# Reading the interface between a minibinder and a rhinovirus helicase

The target is the SF3 helicase domain of the human rhinovirus 1A genome polyprotein: EAKRIKVLYNKCSNIIKQRKRSEPVAVMIHGPPGTGKSITTNFLARMITNESDVYSLPPDPKYFDGYDNQSVVIMDDIMQNPDGEDMTLFCQMVSSVTFIPPMADLPDKGKPFDSRFILCSTNHSLLAPPTISSLPAMNRRFFFDLDIVVHDNYKDTQGKLDV

The starting design is a minibinder of 69 residues: MLVIKPFYNDGSPVKLRLRPSRDFINDDDEYYLIYIATDGDDVTFYFRDPDTGEIVEFSARGRVLRIIR

At the site, the binder's second strand pairs with the target strand running from Asp145 to Val150. Alongside lies a largely hydrophobic target surface, including Phe43, Leu44, Met47 and Ile48 on a helix, together with Phe117, Phe143 and Phe144. Nothing here is measured: structures and binding outcomes alike are computed.

Each round makes one edit to the binder and compares the result with the current lead, the best design so far.

## Binder loops and the margins of the site

Would swapping the starting design for the Asn9Asp variant improve our hit against the target?

Prediction: No, it's a lateral change. In this binder loop, asparagine only grazes target Phe43, whereas aspartate rests against target Leu161. Meanwhile, binder Gly11 gains a hydrogen bond to target His151 and binder Pro13 loses one. These exchanges may cancel out, and the starting design remains the current lead.

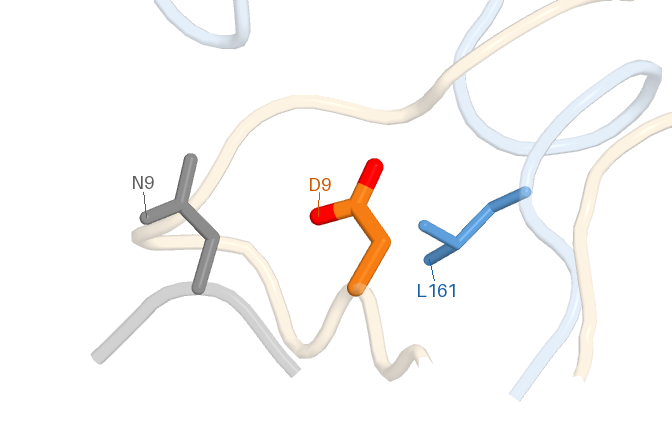
Asn9Asp near target Leu161, with the old binder laid onto the new pose, the old side chain gray, the new one orange and the target blue. Each close-up shows one of several predicted models, with close polar atoms joined by dashes; the discussion ignores those that don't recur across predictions.

What's the effect of Arg48Glu on binding?

Prediction: Neutral. Neither residue makes lasting contact with the target from this spot on the binder's fourth strand, which probably explains why even a charge reversal is tolerated. Arginine stays.

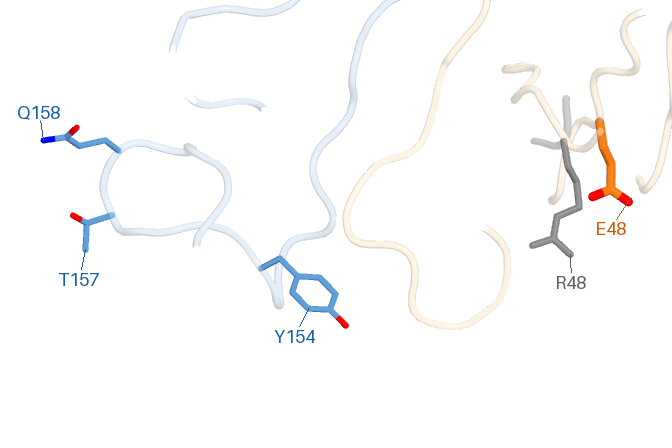
Arg48Glu, shown with target Tyr154, Thr157 and Gln158.

Can we check whether Asp27Pro gives the target a stronger partner than the current lead?

Prediction: No, an equivalent one. Proline restricts the backbone and can stiffen a loop, but this binder loop position has no stable hold on the target before or after. The edit is set aside.

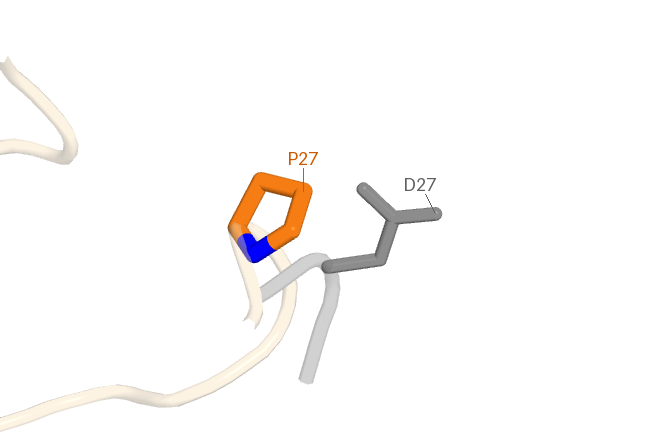
Asp27Pro, with no target residue near enough to draw.

Would the binder bind better or worse after Tyr8Phe?

Prediction: Neither, it should be similar. The loop tyrosine has no consistent target contact, and phenylalanine merely brushes target Phe43. The hydroxyl that distinguishes them seems to matter little, and the current lead is unchanged.

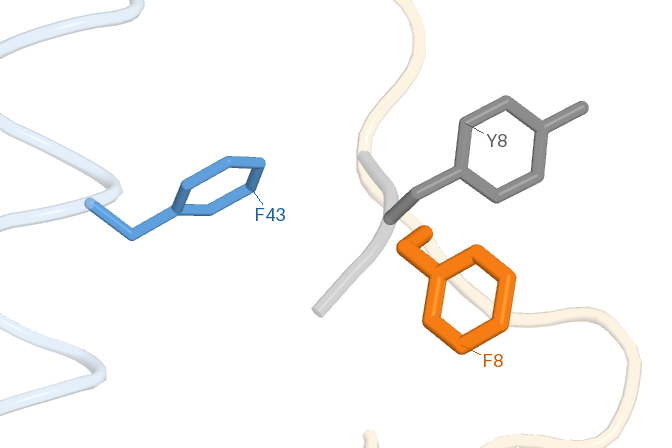
Tyr8Phe beside target Phe43.

## The paired strand and the hydrophobic face

How should the Arg17Leu variant be ranked against the current lead in binding the target?

Prediction: Far below it. From the binder's second strand, arginine makes a backbone hydrogen bond and a salt bridge with target Asp147, and lies against target Val149. Leucine cannot supply the charge, a plausible cause of the drop. The variant cannot be placed reliably on the target, however, so its contacts are unknown. Arginine is retained.

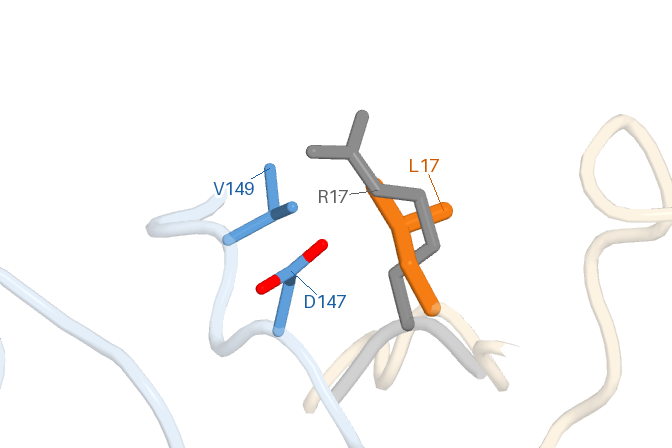
Arg17Leu with target Asp147 and Val149.

Briefly: Phe45Val and binding?

Prediction: Impairs it. Phenylalanine reaches from the binder's fourth strand to target Ile48, Phe117 and Phe144, while valine reaches only Phe144. The smaller side chain probably leaves this hydrophobic patch underfilled, though contacts along the target helix also rearrange. The edit is dropped.

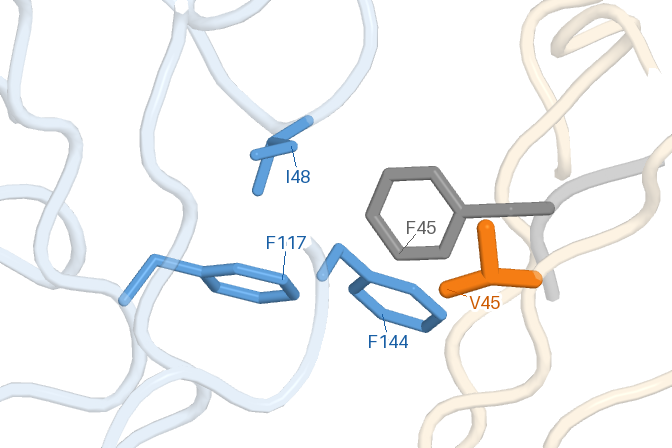
Phe45Val with target Ile48, Phe117 and Phe144.

Would trading the current lead for the Phe58Leu variant improve our hit?

Prediction: No, it's a sideways step. On the binder's fifth strand, leucine meets target Phe143 and Phe144 just as phenylalanine does. This suggests that an aromatic ring is dispensable here if another hydrophobic side chain reaches the same partners. With nothing gained overall, phenylalanine stays.

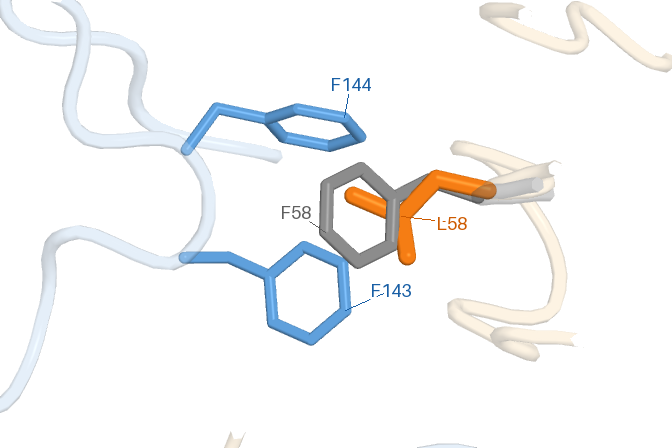
Phe58Leu with target Phe143 and Phe144, the old binder overlaid on the new pose.

## The binder's first strand and the adjoining loop

What does Pro13Phe do for binding?

Prediction: Positive, slightly. At this loop position, just ahead of the binder's second strand, both residues make the same backbone hydrogen bond with target His151. The contacts do not explain the gain, though the backbone may settle more easily without proline's ring. Pro13Phe is carried forward in the current lead.

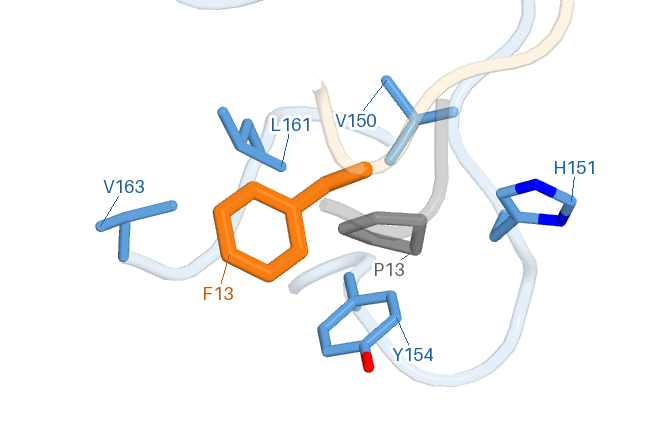
Pro13Phe with target Val150, His151, Tyr154, Leu161 and Val163.

Could we check whether Lys5Tyr offers the target a stronger partner than the current lead?

Prediction: No, a weaker one. Lysine, on the binder's first strand, donates a hydrogen bond to the backbone of target Arg46 and leans on target Met47. Tyrosine only skims target Phe43. The binder also shifts, and its Phe45 loses touch with target Ile48. A slender, flexible donor may seat this edge better than a bulky ring, and lysine is kept.

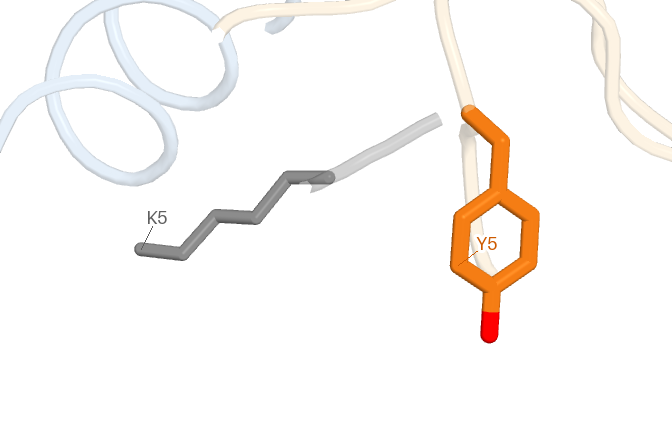
Lys5Tyr, with the old binder laid onto the new pose and no target residue close enough to show.

Would binding be better or worse after Gly11Leu?

Prediction: Neither, it should be much the same. Glycine has no persistent target contact in this binder loop, while leucine reaches target Phe43. An added hydrophobic contact does not guarantee a gain, and here it may be offset by the loss of glycine's backbone freedom. The edit is not adopted.

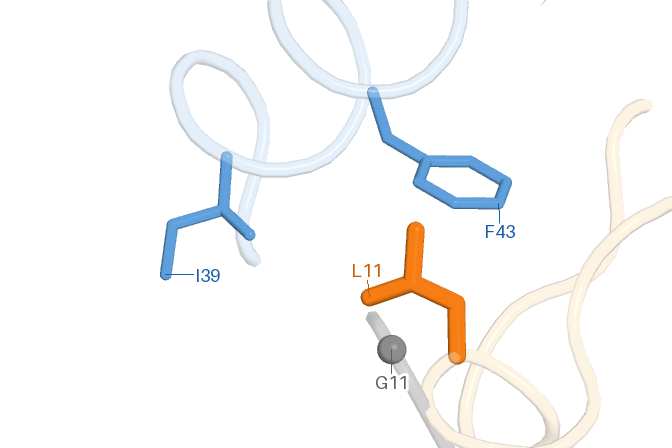
Gly11Leu with target Ile39 and Phe43.

Where should the Phe13Leu variant rank against the current lead?

Prediction: Level with it. Leucine preserves the loop's backbone hydrogen bond to target His151 and adds packing against target Tyr154 and Leu161. Since it matches phenylalanine, the earlier gain may reflect removing proline or adding hydrophobic bulk, with no special need for an aromatic ring. The binder keeps Phe13.

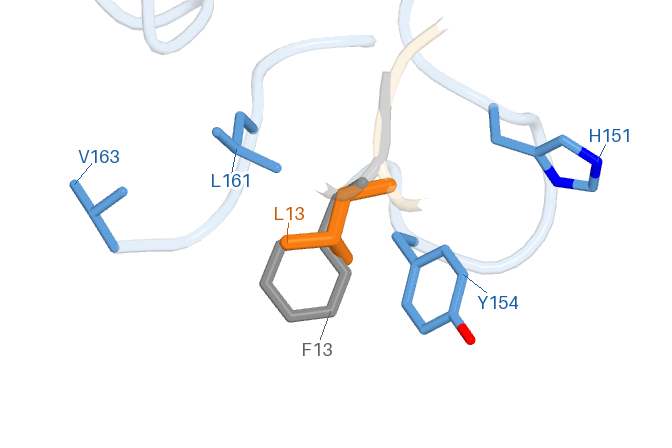
Phe13Leu with target His151, Tyr154, Leu161 and Val163.

## Across the binder's strands and a flanking loop

Briefly: Gly62Asp and binding?

Prediction: No appreciable effect. Glycine, in the loop before the binder's sixth strand, makes only glancing contact with target Arg116. Aspartate could in principle pair with that arginine, but it forms no lasting contact with the target at all. The current lead stands.

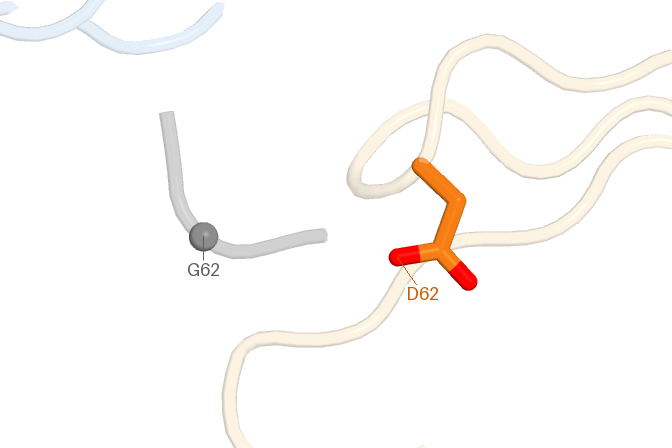
Gly62Asp, with the old binder superimposed on the new pose and no target residue within drawing range.

Would replacing the current lead with the Arg17Thr variant improve our hit?

Prediction: No, a setback. Threonine generally suits strands and keeps the backbone hydrogen bond to target Asp147. It loses arginine's salt bridge, though, along with the packing on target Asp147 and Val149. Taken with the leucine result, this suggests that the position needs arginine's charge, its reach or both. The edit is discarded.

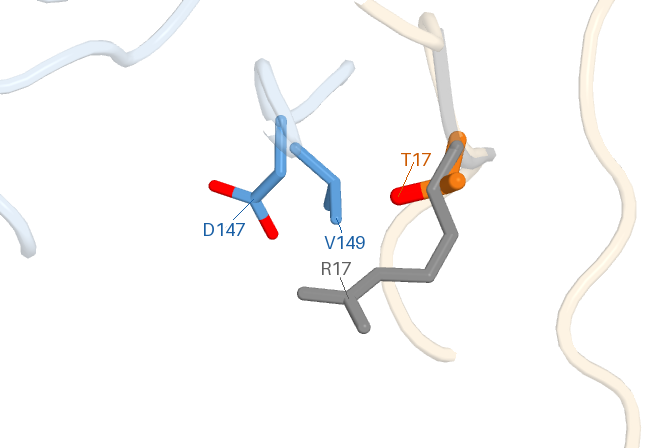
Arg17Thr with target Asp147 and Val149.

What's the effect of Phe45Trp on binding?

Prediction: Positive, by a small margin. Tryptophan keeps this strand position's contacts with target Ile48, Phe117 and Phe144, and extends to target Val27 and Leu44. The progression from valine through phenylalanine to tryptophan suggests that filling more of this hydrophobic patch helps. Phe45Trp joins Pro13Phe in the current lead.

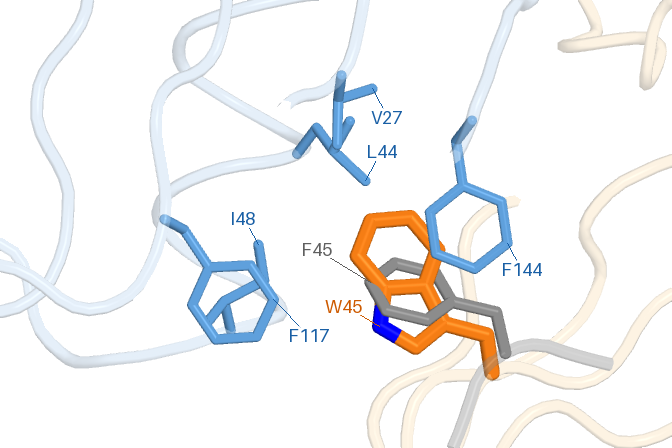
Phe45Trp with target Val27, Leu44, Ile48, Phe117 and Phe144.

Can we check whether Gly62Gln gives the target a stronger partner than the current lead?

Prediction: Yes, a stronger partner. Yet neither glycine nor glutamine holds a steady target contact from this loop. Elsewhere, binder Leu16, Arg17 and Leu18 gain packing on target Leu44, Asp147 and Phe144 respectively, while binder Thr38 loses target Ile48 and binder Trp45 loses target Val27.

The benefit may be indirect, and its cause is unclear. Simply replacing glycine seems insufficient, since aspartate brings no gain, although that comparison precedes Phe45Trp. Gly62Gln is carried forward.

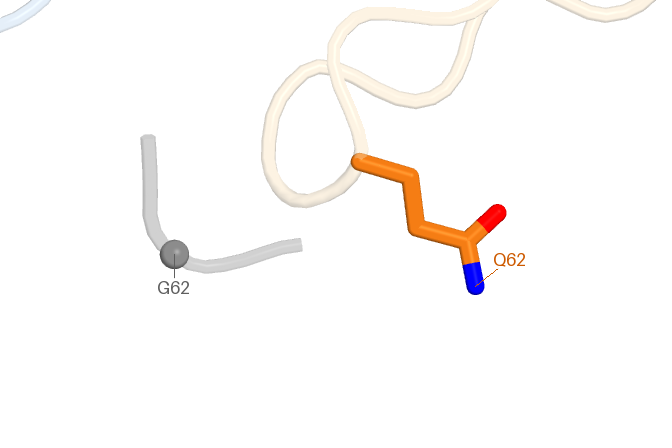
Gly62Gln, with the old binder overlaid on the new pose and no target residue near enough to appear.

Would the binder bind better or worse after Tyr32Phe?

Prediction: Worse, apparently. Both rings, on the binder's third strand, only graze target Val149, so their direct contacts do not explain the drop. Binder Arg19 loses a hydrogen bond to target His30, while new contacts appear with target Arg4 and Lys6. The tyrosine hydroxyl may help organize its surroundings, and it stays.

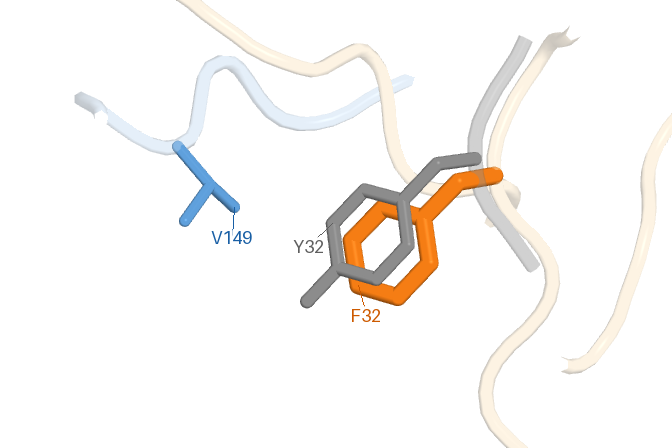
Tyr32Phe beside target Val149.

## The whole interface

The best design overall carries Pro13Phe, Phe45Trp and Gly62Gln, and is predicted to bind far better than the starting design.

Its sequence is: MLVIKPFYNDGSFVKLRLRPSRDFINDDDEYYLIYIATDGDDVTWYFRDPDTGEIVEFSARQRVLRIIR

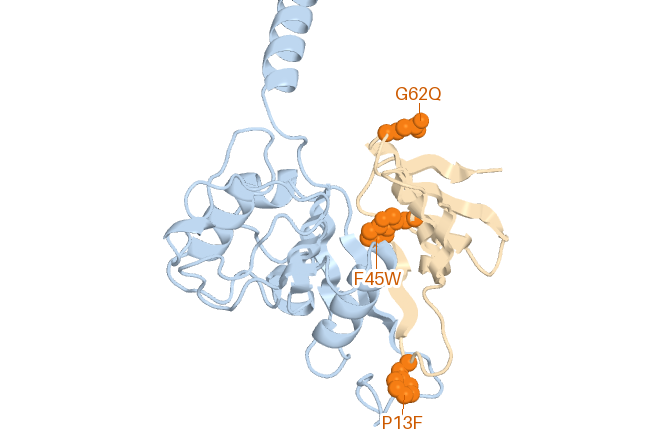
The whole final complex, with the target pale blue, the binder pale orange and the side chains from Pro13Phe, Phe45Trp and Gly62Gln as orange spheres.

What, then, does this target want from a binder? The predictions favor a paired strand backed by a well-filled hydrophobic face. In the final model, binder Phe13, Lys15, Arg17 and Arg19 make backbone hydrogen bonds with target His151, Val149, Asp147 and Asp145 respectively. Both arginines also form salt bridges with target Asp147, and a long, positively charged side chain is favored at binder position 17.

On the hydrophobic face, binder Val14, Leu16 and Leu18 cover target Thr40, Leu44, Phe144, Leu146 and Ile148 between them, though no round tests them. Binder position 45 does best with a large aromatic side chain, while positions 13 and 58 accept either phenylalanine or leucine. Around the binder's edges, the predictions favor lysine at 5, tyrosine at 32 and glutamine at 62, the last two for reasons the contacts leave open.

The predictions argue against shortening and neutralizing binder Arg17, shrinking position 45, putting tyrosine in place of Lys5 or removing the hydroxyl of Tyr32. They give little reason to pursue an extra loop contact for its own sake, since those gained at binder positions 9 and 11 leave the expected binding about where it is.